# Substitutions in a minibinder against LolA

The surface covered by this binder was built from strands, loops and parts of helices, and mixed aromatic and aliphatic side chains with acidic and basic ones. It belonged to LolA, the outer membrane lipoprotein carrier protein, from Fusobacteriales.

Target sequence: MKKIFIFLFLSILSFTNSDKILNQEFLLSHLNFENIKVYEKYKKVHARKAIEGEEILTITKDGIETKNIAKKNNVVVKNLTDAKEMYIMSEEKFNKRYKFIENFDEFWSIYIPIGKVKAIKVDENILTLLNIEDKTKTFFITAAWGENMIVKLNDFLVTPLDNSEVYRIAEHEFFETYK

Starting binder, 76 residues: MTNAELFARFQRLLDAAKDDDERQRIKRYLRRGLAQYADPDVDQDPNQPFDDSFMASTLSAFSPEERQRALALLNR

Modelled complex:
């Protein structure tokens, strides 16, 4: 018998306050996504085929660098932010995630990300639907992959169009990605 | 980076986190690091959220022990 089942637990954190942790079944049964607004990813990028062996540096505004060497059938993607961050991905992933819009120049083309979600802003009415009596406290949801995500007022609870799962995106990050 | 190095780095960062906001920032970078470990041919844009629902697919690339360790970190 060497199998060990370790339950880690959860946190029942030693909080002095009880934190509520809501699972996927509860979320999907208590939230109504039928007539909720659909948001799309909106930020265009430039992209081109990578040259095998080329070195791609991603530099954040904090100066952190990641260096990657392109492989055959990689795509270089350049964000159209002021920092113009570049990164690579496989052509297979790129084609599933991006739609061609038009050529930009001899080497770069313009793409828009494919992605739609339904999303609900967490306001006091939503807290009531989730049986959260103290509107001033945070709560947690367990994402489909097993992460307990903290949720605050004004965050977004997000689901794919098929209503298969619910996860959280912070308000600021949501509007950086979707409109 | 090896998975042991990834896990040790994020364990230290999460141990030092001072509040929930810092913990959530560290977890965003952890999710990106896990995705890059699962698919080393793809780098992640650090300025785009990585909150799409494919983390289950990302974690499925890990052995059961590594997946349990990754989830323990995500649940700190």
């Amino acid at each position: 018998m060497k199998k060990i089942f370790i339950f880690l637990f959860l946190s029942i954190l030693s909080f002095t306050n009880s934190d509520k942790i809501l699972n996927q079944e509860f979320l999907l049964s208590h939230l109504n996504f039928e007539n909720i607004k659909v948001y799309e990813k909106y930020k265009k990028v430039h992209a081109r085929k990578a040259i095998e062996g080329e070195e791609i540096l991603t530099i954040t505004k904090d100066g952190i660098e990641t260096k990657n060497i392109a492989k055959k059938n990689n795509v270089v993607v350049k964000n159209l932010t002021d920092a113009k961050e570049m990164y690579i991905m496989s052509e297979e992933k790129f084609n599933k995630r991006y739609k061609f819009i038009e050529n930009f120049d001899e080497f770069w083309s313009i793409y828009i990300p494919i992605g739609k979600v339904k999303a609900i802003k967490v306001d006091e009415n939503i807290l009531t639907l989730l049986n959260i009596e103290d509107k001033t406290k945070t709560f947690f949801i367990t994402a489909a992959w097993g992460e307990n995500m903290i949720v605050k007022l004004n965050d977004f609870l997000v689901t794919p169009l098929d209503n298969s799962e619910v996860y959280r995106i912070a308000e600021h990050e949501f509007f950086e990605t979707y409109k | 980076m090896t998975n042991a190095e990834l896990f040790a780095r994020f364990q230290r960062l999460l141990d030092a986190a001072k509040d929930d906001d810092e913990r959530q920032r560290i977890k965003r970078y952890l999710r990106r690091g896990l995705a890059q470990y699962a698919d080393p041919d793809v780098d992640q844009d650090p300025n785009q959220p990585f909150d799409d629902s494919f983390m289950a697919s990302t974690l499925s690339a890990f052995s059961p022990e590594e997946r349990q360790r990754a989830l323990a970190l995500l649940n700190r």

Nothing was measured in a lab; every structure and every effect was computed. Each variant was made from the best design so far, the current lead, and compared with it.

## Asp51Leu and Met55Val

In the binder's long loop, Asp51 grazed target Tyr167 and Met55 rested on target Trp145. The variant was predicted to bind far less tightly than the starting design and was dropped. It had no reliable pose, so contacts could not explain the loss.

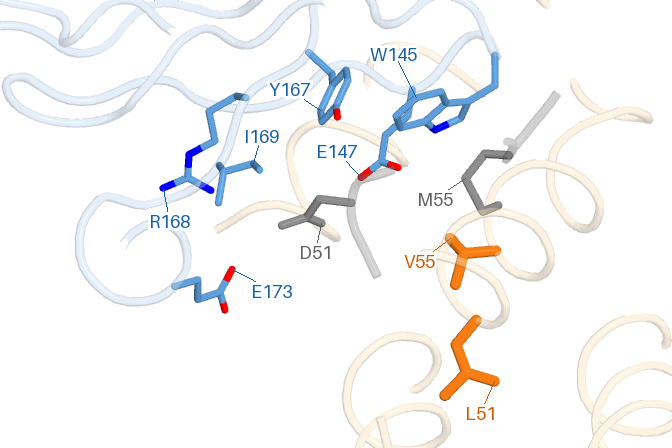
Asp51Leu and Met55Val laid onto the earlier pose near target Trp145 and Tyr167, with old side chains gray, new ones orange and target residues blue. These views use one predicted model apiece and draw its polar contacts as dashes; the discussion ignores those that don't recur across predictions.

## Val42Tyr and Met55Ile

Loop residue Val42 lightly touched target Lys93, while Met55 lay against target Trp145. With these substitutions, predicted affinity fell sharply, and the starting design stayed. The binder could not be placed with confidence, and neither change could be blamed alone.

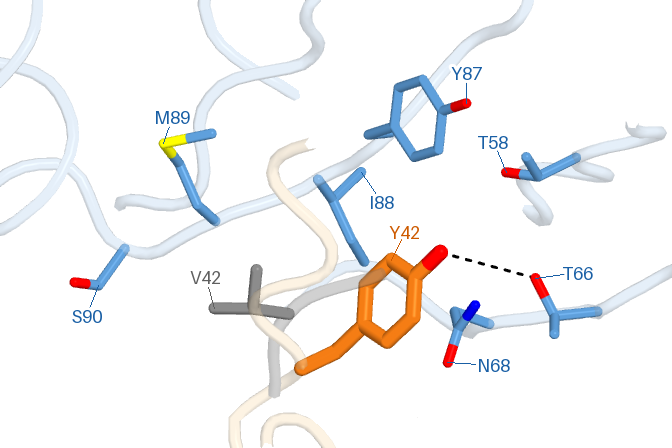
Val42Tyr near target Tyr87, Ile88 and Met89.

## Ser53Leu and Gln68Glu

Ser53, in the loop, sat against target Tyr167; Gln68, in helix 4, had no steady target partner. The result was a loss in computed binding, and the pair was discarded. With no dependable pose, the cause remained open.

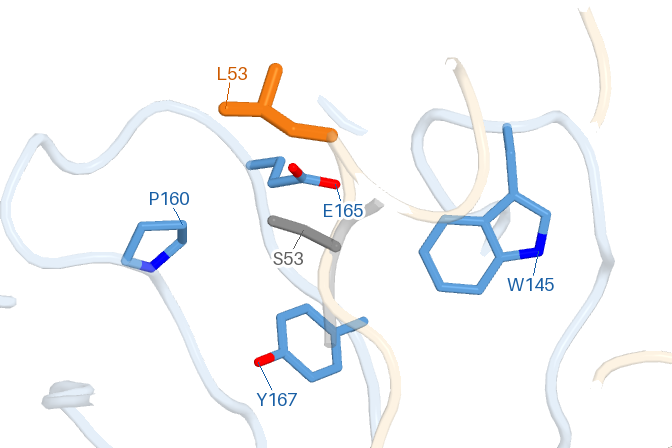
Ser53Leu laid onto the earlier pose near target Trp145, Pro160 and Tyr167.

## Val42Phe and Gln48Trp

Loop residues Val42 and Gln48 brushed target Lys93 and Tyr98, respectively. So altered, the binder was expected to bind much less strongly, and it was set aside. No clear pose emerged. Both variants with an aromatic residue at binder position 42 fared badly, suggesting limited room, though each carried a second change.

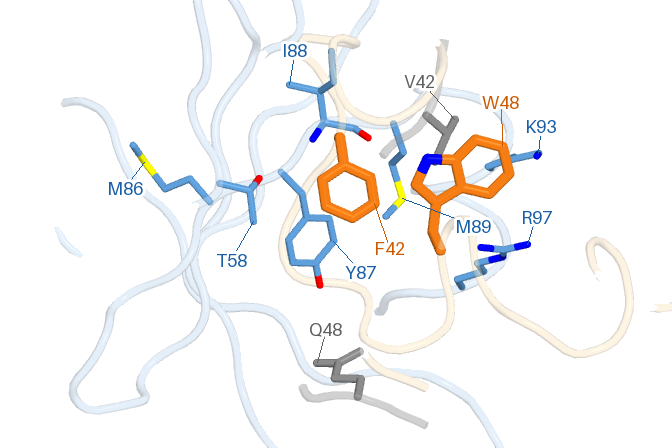
Gln48Trp and Val42Phe laid onto the earlier pose near target Tyr87, Met89, Lys93 and Arg97.

## Met55Ser

Met55, which leaned on target Trp145, was now replaced alone. Modelled binding went up, and this variant became the current lead. Ser55 only skimmed the tryptophan, but the pose shifted and binder Phe54 settled against it. The small serine probably made room for a better pairing of aromatic rings. Losing methionine was therefore unlikely, by itself, to explain the earlier valine and isoleucine results.

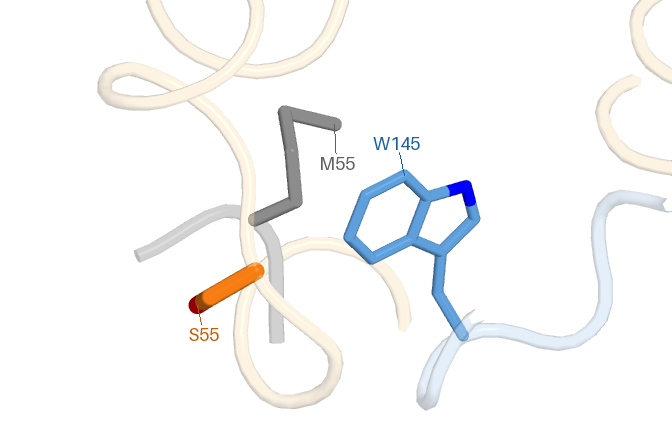
Met55Ser beside target Trp145.

## Tyr29Arg and Gln48Asp

Tyr29, in helix 2, lay against target Thr60, and Gln48 now lay against target Lys41. The variant was predicted to bind more tightly than the current lead, and both substitutions were kept.

In a shifted pose, Arg29 contacted target Asp62 and formed a salt bridge with target Glu65. Asp48 paired with target Lys41 and nestled against target Thr177 and Tyr178, hydrogen bonding to the latter. Binder Arg32 also gained a salt bridge to target Glu65. Each new charge met an opposite one, a plausible source of the gain, though their shares could not be separated.

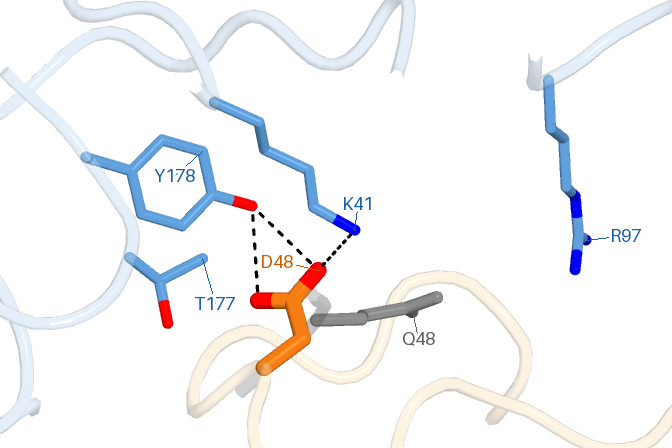
Gln48Asp among target Lys41, Arg97, Thr177 and Tyr178.

## Arg28Asn and Asn75Phe

Arg28, in helix 2, formed a salt bridge with target Glu173, and Asn75, in helix 4, hydrogen bonded to the backbone of target Gly146 and Asn148. With both replaced, predicted affinity fell, and the current lead stood.

Asn28 hydrogen bonded to target Tyr167, while Phe75 lay against target Phe7, Gly146 and Glu147. These contacts apparently did not repay the polar ones lost: asparagine has no charge, and a phenyl ring cannot replace an amide's hydrogen bonds.

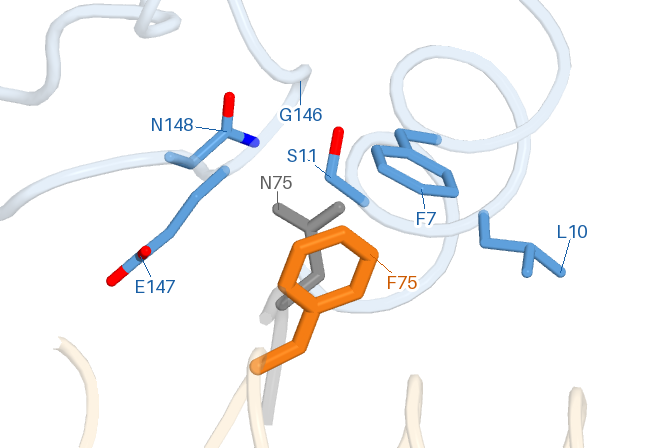
Asn75Phe near target Phe7, Gly146, Glu147 and Asn148.

## Asp20Leu and Asp48Trp

Asp20, in helix 2, touched target Ile150, and Asp48 held target Lys41 and Tyr178. Computed binding showed a large loss, and neither substitution was retained. The binder took a different pose, with Leu20 against target Arg48, Ile51 and Phe107, and its Trp48 without a stable partner. Removing the loop's charged anchor may have contributed.

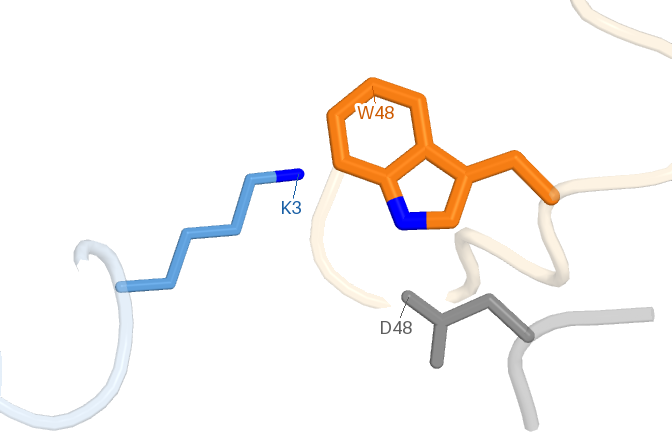
Asp48Trp near target Lys3, with the old binder laid onto the new pose.

## Arg9Asn and Pro46Lys

Arg9, in helix 1, hydrogen bonded to the backbone of target Ile64 and Glu65. Loop residue Pro46 fitted against target Thr58, Thr60, Glu85 and Tyr87. The altered binder was expected to bind far less strongly and was dropped.

Asn9 made no lasting contact. Lys46 formed a salt bridge with target Glu65, while binder Arg32 lost its own. The lysine may have competed for that partner and loosened a loop stiffened by proline, although its effect was not isolated.

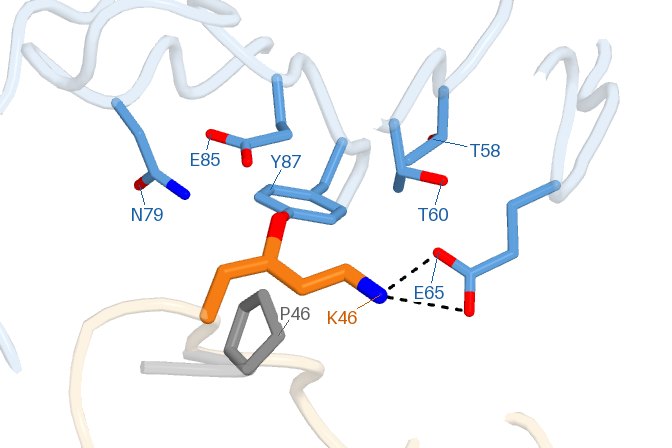
Pro46Lys among target Thr58, Thr60, Glu65, Glu85 and Tyr87.

## Asp51Tyr and Leu74Lys

Asp51 just reached target Tyr167, and Leu74, in helix 4, rested on target Glu147. Once both were replaced, modelled binding went down steeply, leaving the current lead in place. No trustworthy pose was available to explain why, but putting lysine near a glutamate was evidently no guarantee of a gain.

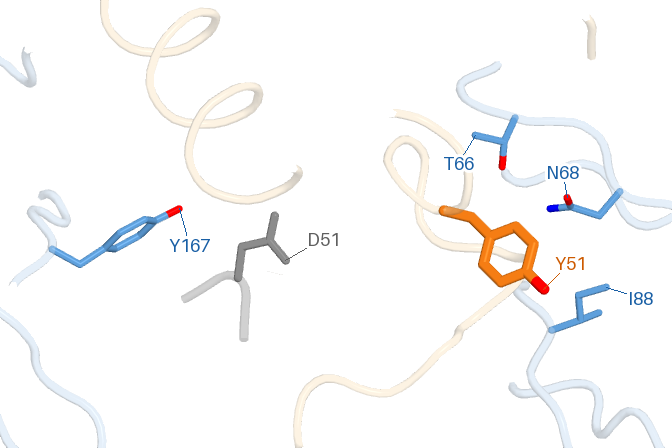
Asp51Tyr laid onto the earlier pose, with target Thr66, Asn68, Ile88 and Tyr167.

## Asp41Ser and Asp48Leu

Loop residue Asp41 grazed target Asn74, Met89 and Ser90, while Asp48 bonded to target Lys41 and Tyr178. The variant was predicted to bind less tightly and was not kept.

Ser41 made only glancing contacts, and Leu48 merely brushed target Lys41 and Thr177. Like tryptophan, leucine could not reproduce the aspartate's polar bonds. This again suggested a preference for an acid there, although a second substitution accompanied it each time.

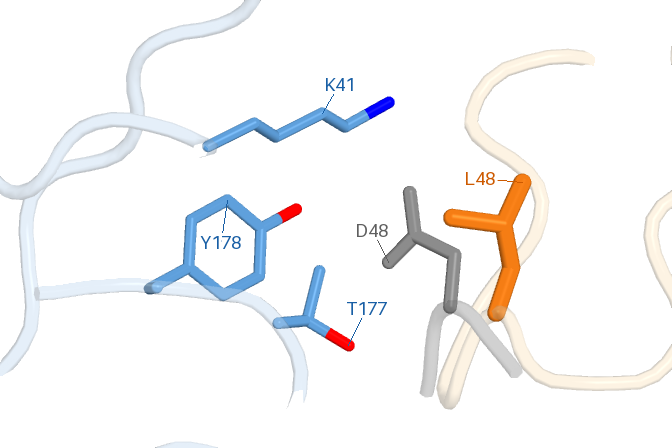
Asp48Leu near target Lys41, Thr177 and Tyr178.

## Asp45Glu and Phe54Arg

In the loop, Asp45 formed a salt bridge with target Lys41, hydrogen bonded to target Asn79 and touched target Tyr87. Phe54 lay on target Trp145. With these substitutions, predicted affinity fell sharply, and the pair was discarded.

The pose shifted, Glu45 turned its polar bonds to target Arg97 and Tyr98, and Arg54 found no steady partner. Either the longer acid or the lost aromatic packing could have been responsible.

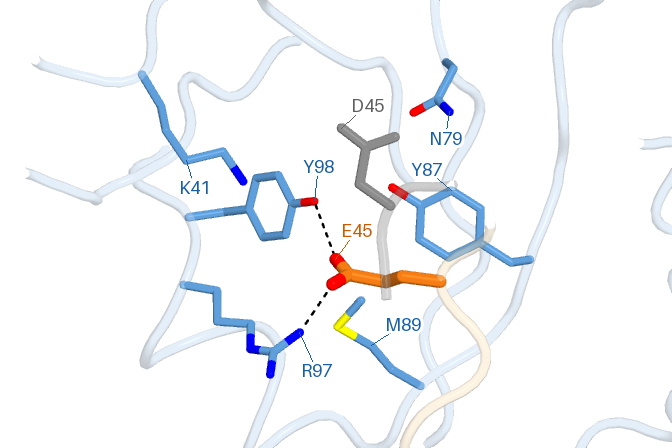
Asp45Glu among target Lys41, Asn79, Tyr87, Arg97 and Tyr98.

## Gly33Ile and Asp52Ser

Gly33, in helix 2, had no stable target contact, and loop residue Asp52 scarcely reached target Arg97. The result was a gain in computed binding, and both substitutions joined the current lead.

Ile33 packed against target Glu65, and Ser52 lightly touched target Tyr167. Binder Arg32 and Asp43 gained packing on target Glu65 and Met89, respectively, although binder Arg29 lost its salt bridge. Replacing glycine may have filled a gap and steadied the helix, but the serine could also have contributed.

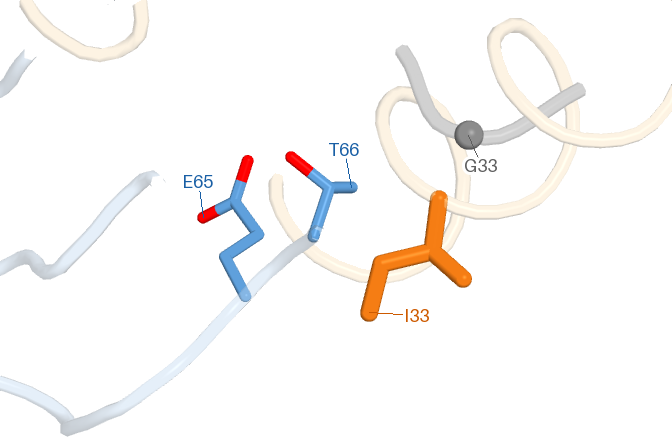
Gly33Ile beside target Glu65 and Thr66.

## Arg25Glu

Arg25, in helix 2, sat close to another positive charge, target Lys61. With its charge reversed, the binder was expected to bind much less strongly, so arginine stayed.

Glu25 lay near target Asp62 and Glu173, and binder Arg29, Arg32 and Ile33 all lost their packing on target Glu65. Repulsion from the acidic surroundings probably disturbed the helix, outweighing any relief near the lysine.

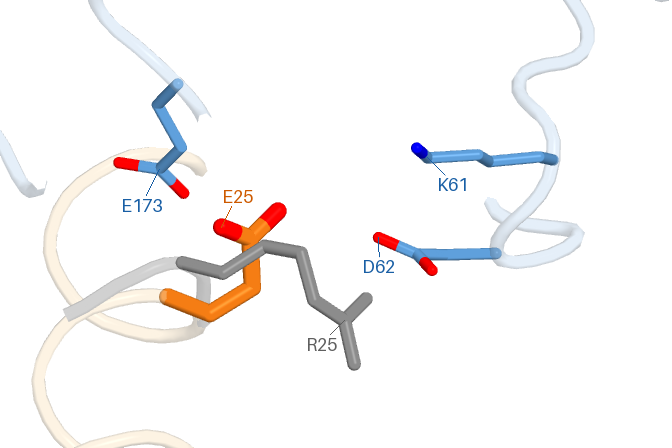
Arg25Glu near target Lys61, Asp62 and Glu173.

## Ser52Glu

Ser52 made only slight contact with target Tyr167. When it became glutamate, modelled binding stayed about flat, and serine was retained. Glu52 skimmed target Pro160 and Tyr167, suggesting a tolerant position. That an acid could return without clear cost hinted that Ile33 mattered more in the earlier gain.

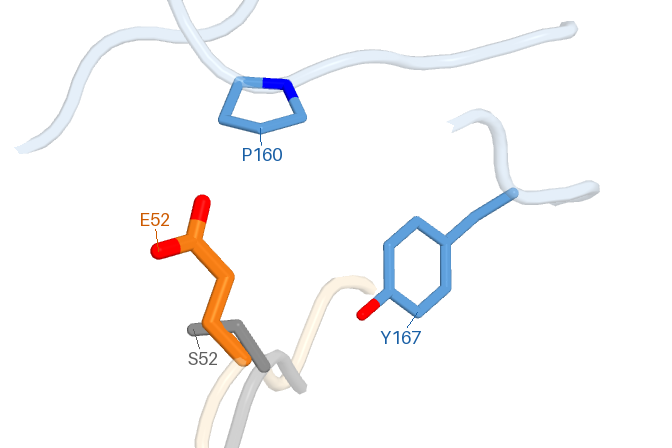
Ser52Glu near target Pro160 and Tyr167.

## Arg12Ala

Arg12, in helix 1, had no persistent contact with the target. The variant was predicted to bind about as well as the current lead and was not adopted. Ala12 likewise had no partner, which probably explained the tolerance, although binder Phe50 lost contact with target Thr159.

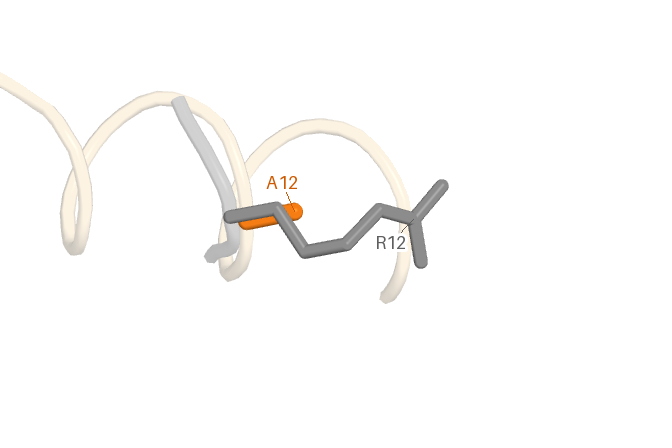
Arg12Ala, with no target residue close enough to be drawn.

## The resulting design

The best design carried Tyr29Arg, Gly33Ile, Gln48Asp, Asp52Ser and Met55Ser. It was predicted to bind far better than the start, with a confidently modelled interface.

Final sequence: MTNAELFARFQRLLDAAKDDDERQRIKRRLRRILAQYADPDVDQDPNDPFDSSFSASTLSAFSPEERQRALALLNR

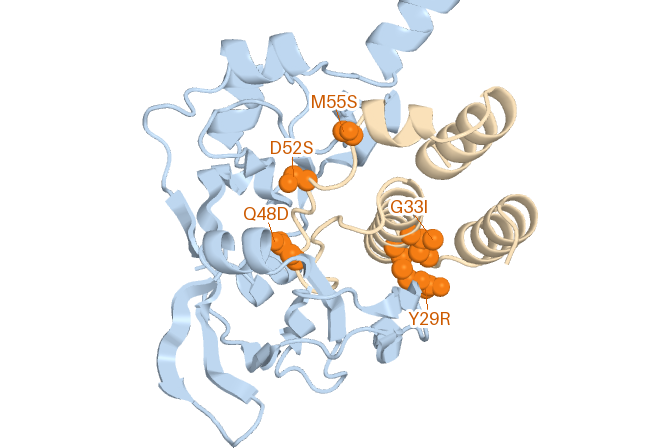
The whole final complex, with the target pale blue, the binder pale orange and side chains that differ from the start as orange spheres.

## What this target wanted from a binder

Along binder helix 2, the predictions favored positive side chains facing the target's acids: Arg28 at Glu173, Arg31 at Glu147, and Arg29 and Arg32 at Glu65, with hydrophobic Ile33 packing alongside. The binder's Asp20 and Asp21 met the opposite charges of target Lys152 and Arg168.

In the binder's loop, they favored short acids at positions 45 and 48 beside target Lys41, proline at 46, and a small serine at 55, with aromatic Phe54 on target Trp145. Binder Phe50, never varied, sat in a largely hydrophobic patch including target Val117, Val158, Tyr167 and Ile169. In helix 4, Leu71 and Leu74 supplied packing, and Asn75 bonded to the target's backbone. Binder positions 12 and 52 tolerated the single substitutions tried.

The clearest thing to avoid was an acid at binder position 25. Less certainly, because the changes came in pairs, the predictions disfavored aromatic residues at 42, hydrophobic residues at 48 or 51, and removal of the binder's Arg28, Asp45, Pro46, Phe54 or Asn75.